An arginine on a helix of *Thermotoga maritima* acylphosphatase is the landmark of this site, with a glycine-rich loop and several tyrosines nearby. The starting design, a 92-residue minibinder, meets this surface with its first and third helices. Nothing here is measured: the structures and outcomes all come from computational prediction.

Target sequence: MKALKIRVEGIVQGVGFRYFTRRVAKSLGVKGYVMNMDDGSVFIHAEGDENALRRFLNEVAKGPPAAVVTNVSVEETTPEGYEDFTIKYY

Starting binder: MSAEERLRRIAEELEKINYIGKVSSSEARALEREARSLAREIREEARRGKGSKRIRELAKAIEIDKELFKPSNPNLYEALRELVAAAKLIPQ

Folding the sequences together gives this model.
Amino acid sequence: MKALKIRVEGIVQGVGFRYFTRRVAKSLGVKGYVMNMDDGSVFIHAEGDENALRRFLNEVAKGPPAAVVTNVSVEETTPEGYEDFTIKYY
Amino acid sequence: MSAEERLRRIAEELEKINYIGKVSSSEARALEREARSLAREIREEARRGKGSKRIRELAKAIEIDKELFKPSNPNLYEALRELVAAAKLIPQ
Repeated sequence: MKALKIRVEGIVQGVGFRYFTRRVAKSLGVKGYVMNMDDGSVFIHAEGDENALRRFLNEVAKGPPAAVVTNVSVEETTPEGYEDFTIKYY
Repeated sequence: MSAEERLRRIAEELEKINYIGKVSSSEARALEREARSLAREIREEARRGKGSKRIRELAKAIEIDKELFKPSNPNLYEALRELVAAAKLIPQ
């Protein structure tokens, strides 16, 4: 069980990125949350096994069809024990 | 179902529509009806000095794609804009 902090930059808000992220996370068994940041980026806290997180990152780096992902920053963190993957609005 | 939960469900539906890039006529009519109904409820809560501050925060985070909604579904677009405006009446 690993956890990652992921920051996604580009044209990533207003393009269904949060819905896309939750869809991918649920399909891979990844837990955590995704939210829009005030600076225009998308933040993700993701928890799961190493293989699931690798696949998750690959999909996030592609983004949904309308997105243009220009940078993905990843930092390892401590799992917090999320039981689902949600969209946070605040 | 609370106003906060209803608003969150609308926000999630908009995220899905933004991802897909389109909305059917039947989906648009259903969403318009829900948005107008919820806006009335939220305005009533605000008038009474009630309502969860989370409703206000949700409203700030809702993304309404003007180019997607306004040309093809102007009534839905207006209803969504009015819903967001109503939610912002809830005090912090």

Each trial modifies the incumbent, meaning the best design so far, and every replacement is on the binder.

## Trial 1: E12Y/N18A

On helix 1, Glu12 forms a salt bridge with target Arg22, while Asn18 only grazes target Gly14, Val15 and Gly16. The pair of replacements seems to help predicted binding and is carried forward. Tyr12 hydrogen-bonds to Arg22 and rests against target Tyr19 and Ile87, while Ala18 meets Val15. Added nonpolar contact is a plausible reason, though neither replacement can be credited alone.

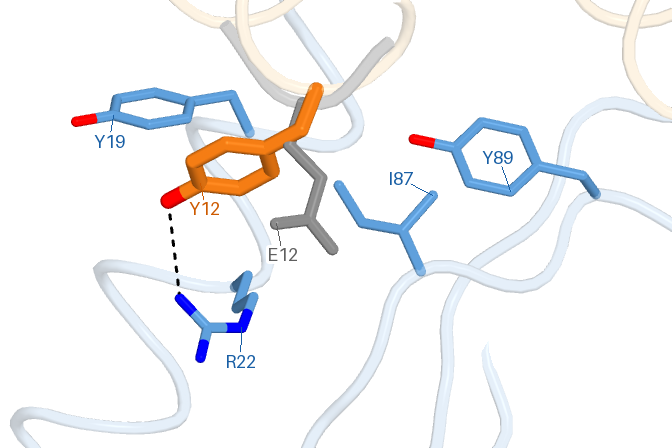
E12Y with target Tyr19, Arg22, Ile87 and Tyr89, showing the old side chain in gray, the new one in orange and target residues in blue. Only one of the repeated predictions is pictured each time, with dashes for its possible hydrogen bonds; only those that persist from model to model count as bonds in the text.

## Trial 2: A61L/E63N

On helix 3, Ala61 touches target Tyr89, and its backbone hydrogen-bonds to target Arg18. Glu63 pairs with that arginine, lies against target Gln13 and Gly14, and hydrogen-bonds to the Gly14 backbone and target Asn36. Predicted affinity decreases sharply relative to the incumbent, which stays. No reliable complex emerges, perhaps because leucine crowds the interface, asparagine weakens the polar network, or both.

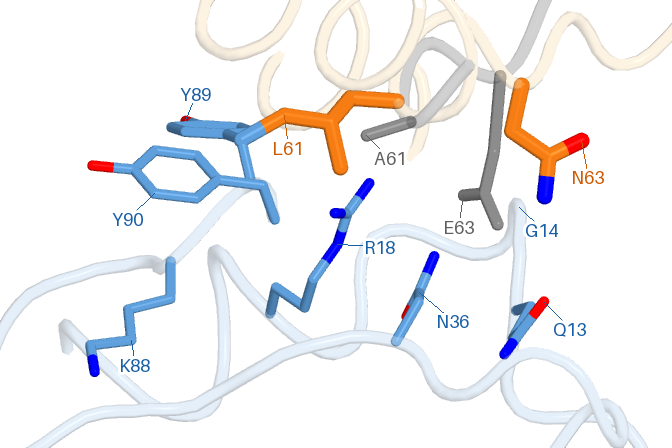
A61L/E63N with target Gln13, Gly14, Arg18, Asn36 and Tyr89.

## Trial 3: E15Y

Glu15, on helix 1, lies against target Arg18 and forms a salt bridge with it. Set against the incumbent, the tyrosine variant is far inferior in predicted binding and is dropped. Its placement is uncertain, but the ring may be too large for this spot.

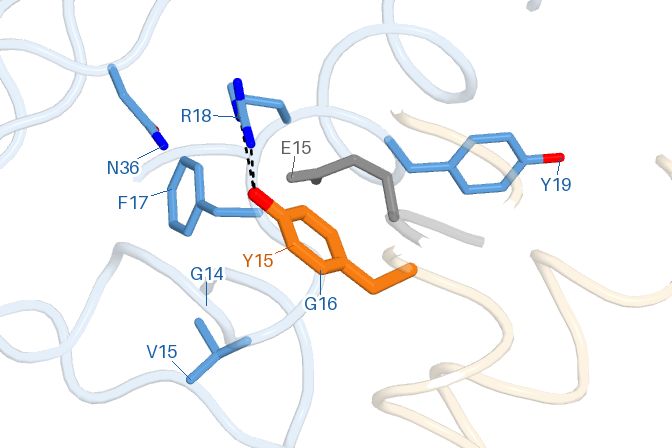
E15Y with target Gly16, Phe17, Arg18 and Tyr19.

## Trial 4: E15K/E57Q

This trial reverses the charge of Glu15, a partner of target Arg18, and neutralizes Glu57, which touches target Tyr90 from helix 3. The variant is flagged as probably much looser in the prediction, so the incumbent holds. There are no dependable contacts to read. A long, positive lysine beside Arg18 is a reasonable suspect, but E57Q may contribute.

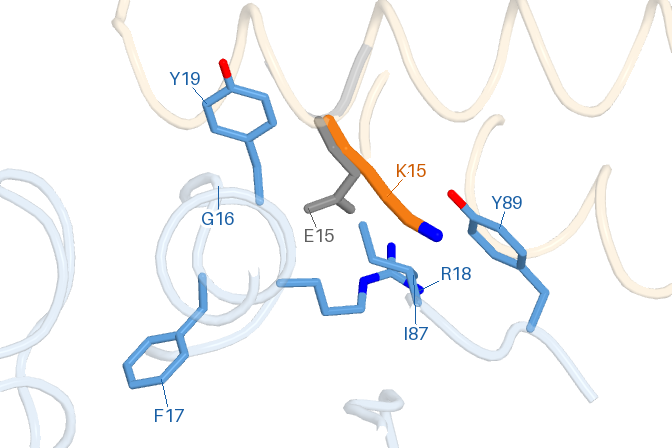
E15K laid onto the earlier design's pose, near target Arg18, Tyr19 and Tyr89.

## Trial 5: E15S

Glu15, still paired with target Arg18, now becomes a small, neutral serine. This seems to help predicted binding greatly, and the variant becomes the incumbent.

Ser15 hydrogen-bonds to the backbone of target Tyr19. On helix 3, Asp65 gains a salt bridge with Arg18 and Ile64 meets target Gln13, while Leu58 loses touch with target Tyr90. The short side chain probably lets the binder settle differently, with another acid serving the arginine. Giving up a salt bridge can evidently pay when the rest of the interface adjusts.

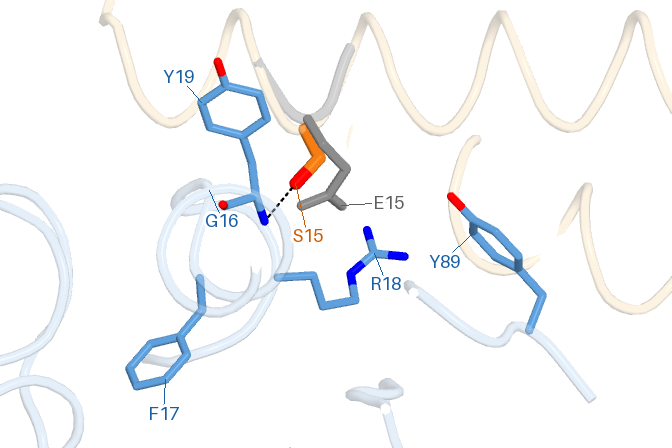
E15S with target Gly16, Phe17, Arg18 and Tyr19.

## Trial 6: S15D

Aspartate puts a negative charge where Ser15 bonds to the target Tyr19 backbone. Computed affinity decreases relative to the incumbent, so serine stays.

Asp15 forms a salt bridge with target Arg18 and a hydrogen bond with target Tyr89, and earlier contacts of binder Leu58, Ala61 and Glu63 return. However, binder Ala18, Tyr19 and Ile64 lose their respective contacts with target Val15, Gly16 and Gln13. An acid here appears to pull the binder toward its previous seating, at the expense of the glycine-rich loop.

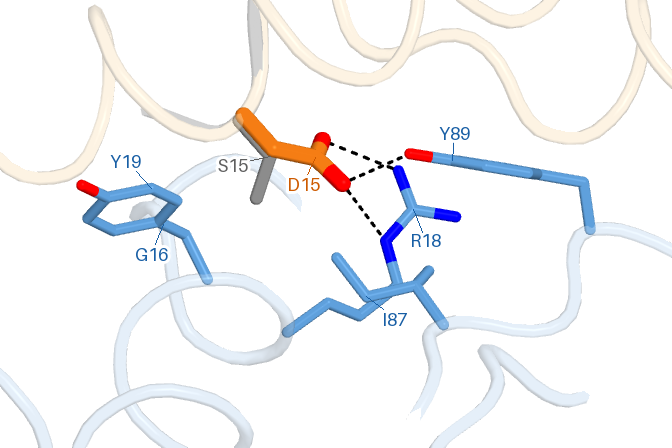
S15D with target Gly16, Arg18, Tyr19 and Tyr89.

## Trial 7: K16E

Lys16, on helix 1, leans on target Tyr19. Compared with the incumbent, the glutamate variant has far inferior modelled binding and is discarded. It finds no convincing position on the target. Lysine's long chain and positive tip both suit an aromatic ring, and glutamate may be a poor substitute on either count.

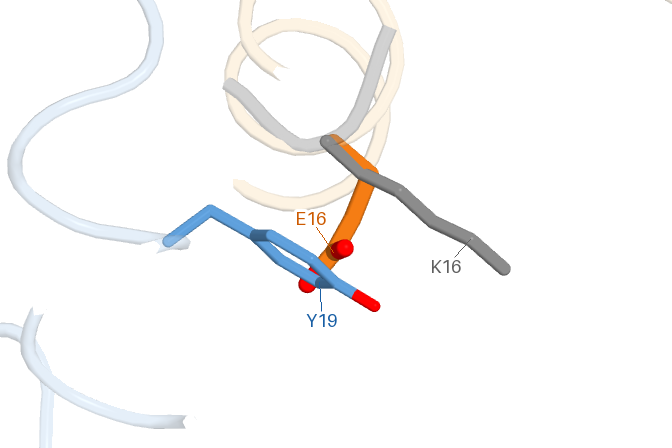
K16E laid onto the earlier design's pose, beside target Tyr19.

## Trial 8: D65L

Leucine replaces Asp65, the helix 3 acid paired with target Arg18. The prediction flags this as probably much looser than the incumbent, which is kept. The bound arrangement is unresolved, but a hydrocarbon side chain cannot make the salt bridge, and that loss is the likely cost.

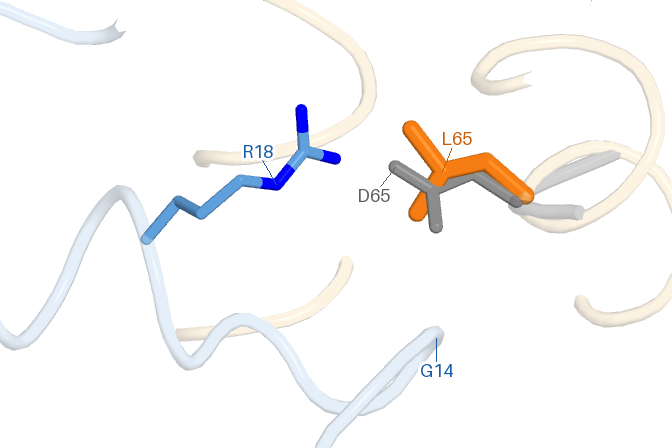
D65L overlaid on the earlier design's pose, with target Gly14 and Arg18.

## Trial 9: R54E

Arg54, on helix 3, lies against target Tyr90. Reversing its charge seems to hurt predicted binding badly, and arginine is retained. No trustworthy complex is available. Glutamate presumably offers the ring less than arginine's long side chain and flat, positive end do.

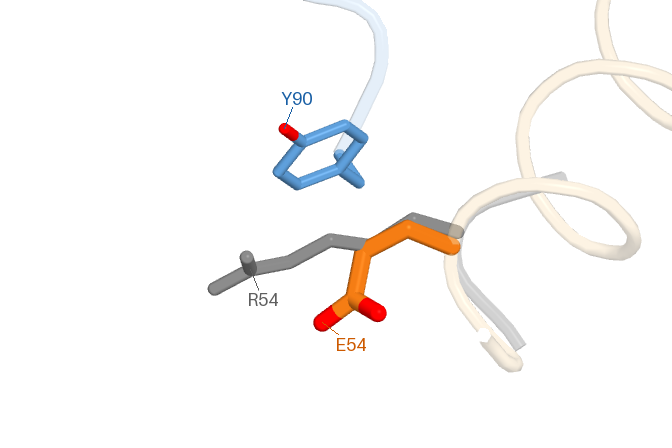
R54E laid onto the earlier design's pose, beside target Tyr90.

## Trial 10: L58I/N75R

Leu58, on helix 3, touches target Tyr89, whereas Asn75, on helix 4, has no consistent target contact. Expected affinity falls far below the incumbent's, and neither replacement is kept. The docking is uncertain. Isoleucine branches closer to the backbone and may fit Tyr89 less well, but an effect of Arg75 cannot be excluded.

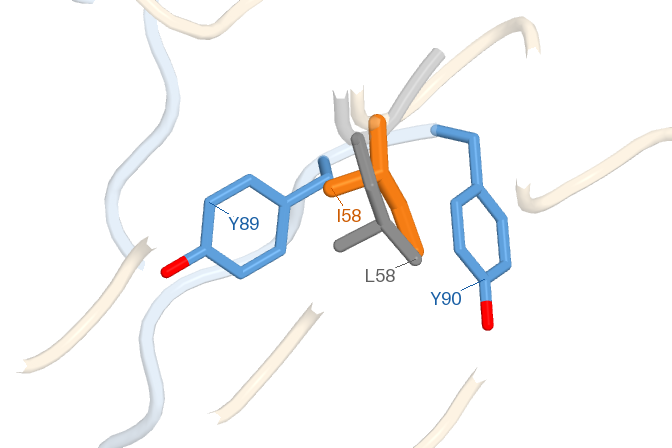
L58I overlaid on the earlier design's pose, with target Tyr89 and Tyr90.

## Trial 11: S15T

Threonine adds a methyl group to Ser15, the hydrogen-bond partner of the target Tyr19 backbone. Set against the incumbent, this variant is superior in predicted binding and takes its place. Thr15 nestles against target Tyr19, with the hydrogen bond no longer evident. It probably adds useful contact surface while remaining small and uncharged.

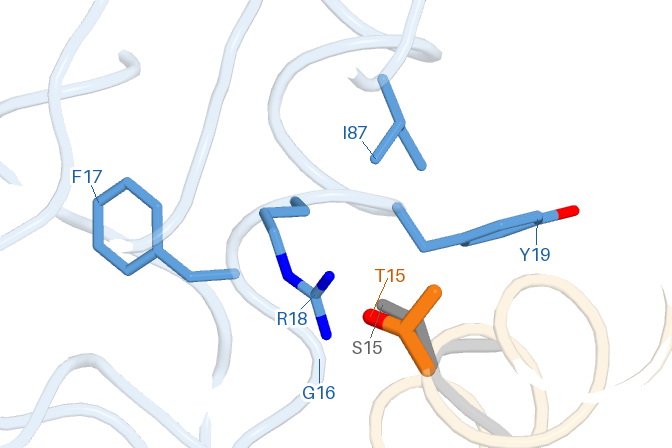
S15T with target Gly16, Arg18, Tyr19 and Ile87.

## Trial 12: L58F

Phenylalanine puts a ring where Leu58 meets target Tyr89. This one is flagged as probably binding far more loosely in the model, and leucine stays. No clear binding mode appears. Aromatic rings can pair well, but this one may be too bulky or rigid for the space.

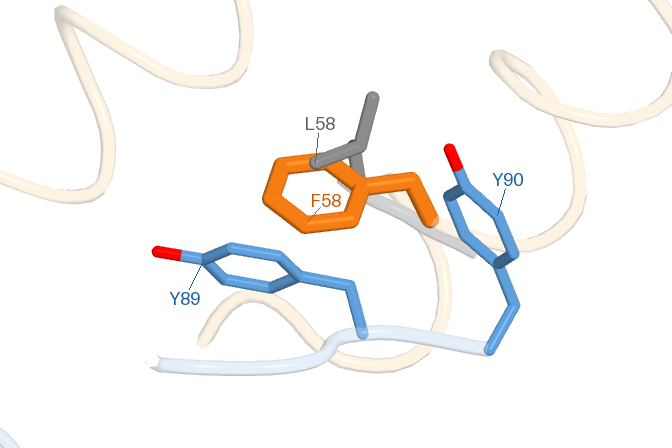
L58F laid onto the earlier design's pose, with target Tyr89 and Tyr90.

## Trial 13: K16E/L58V

Two tyrosine contacts change together, those of Lys16 with target Tyr19 and Leu58 with target Tyr89. The combination seems to hurt computed binding severely and is set aside, with no credible complex to inspect. K16E was already damaging in the Ser15 design, so this says little about valine.

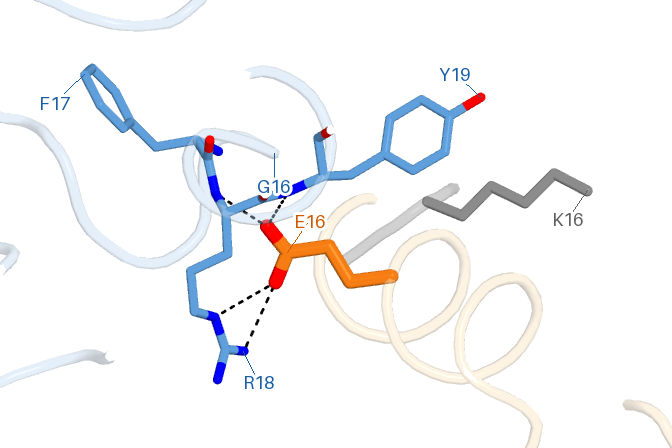
K16E from the double variant, with target Gly16, Phe17, Arg18 and Tyr19.

## Trial 14: K16E

Lys16, resting on target Tyr19, is again replaced alone, this time next to binder Thr15. Predicted affinity drops steeply, and the incumbent stands. The placement is again unreliable. The preference for lysine over glutamate apparently holds with either serine or threonine next door.

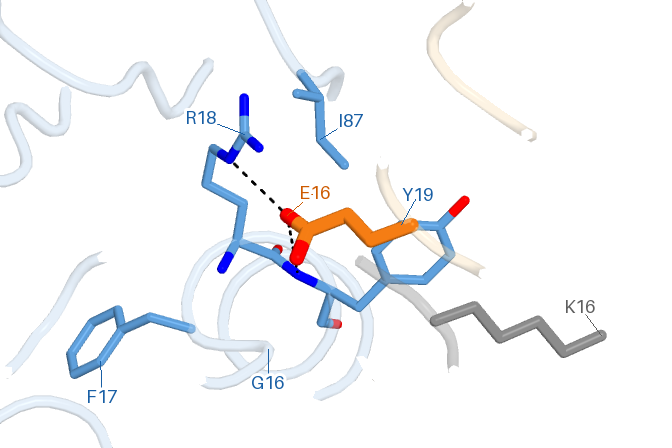
K16E with target Arg18, Tyr19 and Ile87.

## Trial 15: L58V

Valine alone now shortens Leu58, the neighbor of target Tyr89. Against the incumbent, its modelled binding is far inferior, and it is dropped. Although its contacts cannot be established, valine is evidently harmful without K16E. Together with the phenylalanine result and the less conclusive isoleucine one, this suggests that leucine's shape matters beyond its hydrophobicity.

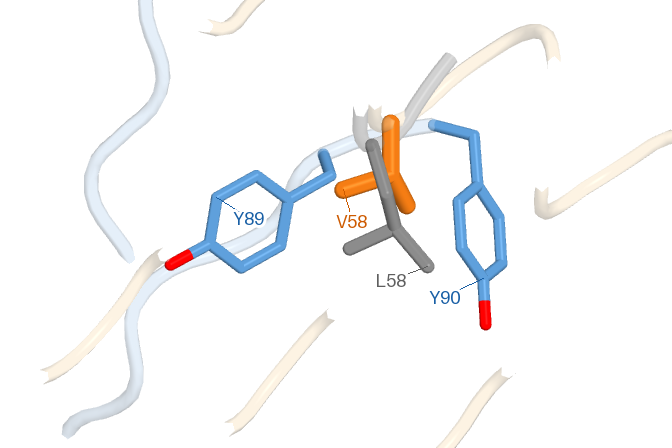
L58V overlaid on the earlier design's pose, with target Tyr89 and Tyr90.

## Trial 16: R8V/K16E

On helix 1, Arg8 hydrogen-bonds to target Tyr90 and Lys16 contacts target Tyr19. The double variant is flagged as probably far looser by the computation and is not kept. It has no well-defined bound position. Since K16E alone produces a large loss, the effect of R8V cannot be separated out.

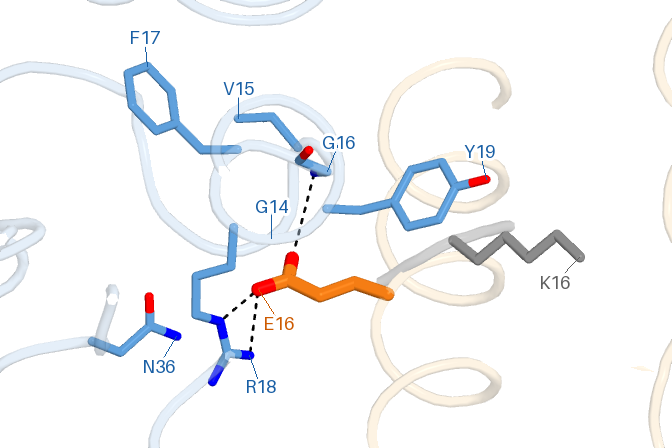
K16E from the double variant, with target Gly16, Arg18, Tyr19 and Asn36.

## Trial 17: Y19F

The binder's own Tyr19, on helix 1, sits among target Gly16, Tyr19, Phe20, Arg23 and Pro64, and hydrogen-bonds to Arg23. Removing its hydroxyl seems to hurt predicted binding greatly, so tyrosine remains. The new geometry is uncertain, but phenylalanine preserves the ring, which points to the lost hydrogen bond as the likely cause.

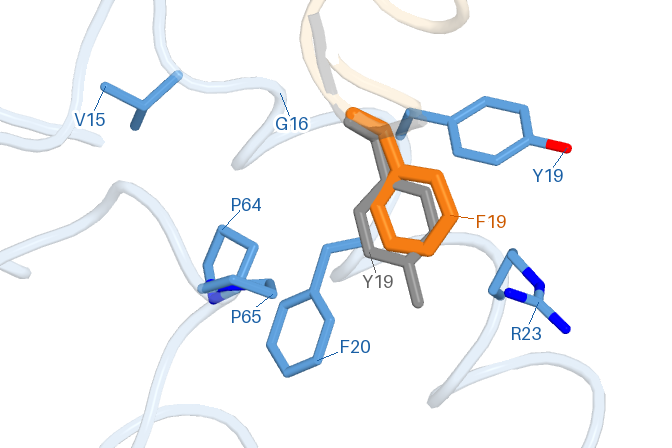
Y19F laid onto the earlier design's pose, among target Gly16, Tyr19, Phe20, Arg23 and Pro64.

## Trial 18: R8I

Isoleucine replaces Arg8, the hydrogen-bond partner of target Tyr90. Computed affinity is greatly decreased relative to the incumbent, which carries on. No dependable complex results. Isoleucine is shorter and has no side-chain donor, so it probably leaves this end of the interface less well secured.

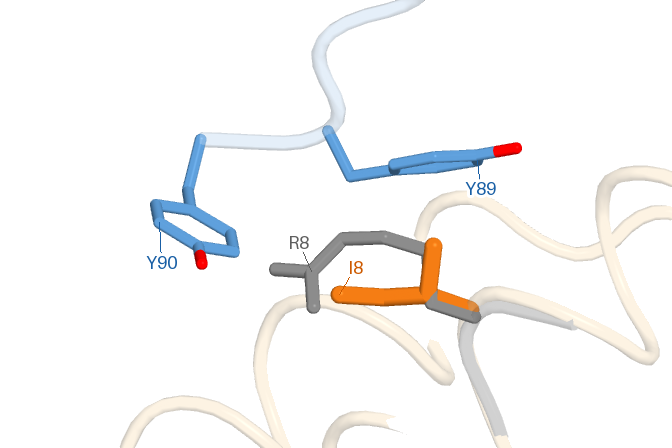
R8I overlaid on the earlier design's pose, with target Tyr89 and Tyr90.

## Trial 19: K16L

Leucine offers a neutral, branched side chain where Lys16 meets target Tyr19. Set beside the incumbent, the variant is far inferior in predicted binding and is discarded. Its contacts are unresolved. Because both leucine and glutamate fare badly, an added negative charge is unlikely to be the whole story, and lysine's reach or positive charge may be what counts.

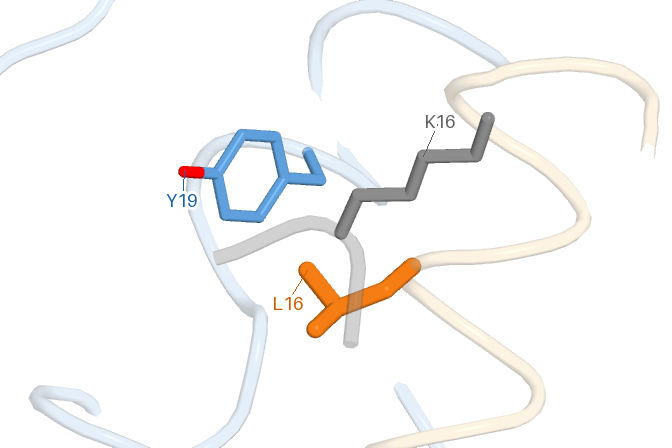
K16L beside target Tyr19.

## The final design and what the predictions favor

The best design overall is the one from trial 11. It carries E12Y/E15T/N18A and is predicted to bind far better than the starting design, with a confidently modelled interface.

Final binder: MSAEERLRRIAYELTKIAYIGKVSSSEARALEREARSLAREIREEARRGKGSKRIRELAKAIEIDKELFKPSNPNLYEALRELVAAAKLIPQ

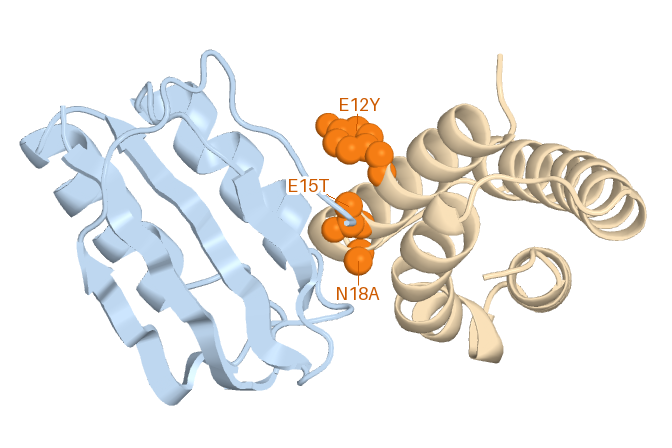
The whole final complex, with the target in pale blue, the binder in pale orange and side chains that differ from the start as orange spheres.

On helix 1, the predictions favor surrounding target Tyr19 with binder Tyr12, Thr15, Lys16 and Tyr19. The two binder tyrosines combine ring contacts with hydrogen bonds to target Arg22 and Arg23, respectively, although the gain from Tyr12 is only seen together with Ala18. Position 15 does best small and neutral, with threonine ahead of serine.

On helix 3, they favor an acid at position 65 for target Arg18, and leucine at 58 for target Tyr89, which binder Ala11 and Ala61 also touch. Arginines at binder positions 8 and 54 suit target Tyr90. The final model also links binder Glu4 to Tyr90, Lys60 to target Asp38 and Ile64 to target Gln13, but no trial replaces those three.

The predictions argue against an acid or a large ring at binder position 15, glutamate or leucine at 16, losing the hydroxyl at 19, reshaping Leu58, reversing the charge at 54, and the A61L/E63N combination. They also disfavor swapping the polar contacts of binder Arg8 or Asp65 for plain hydrophobic side chains.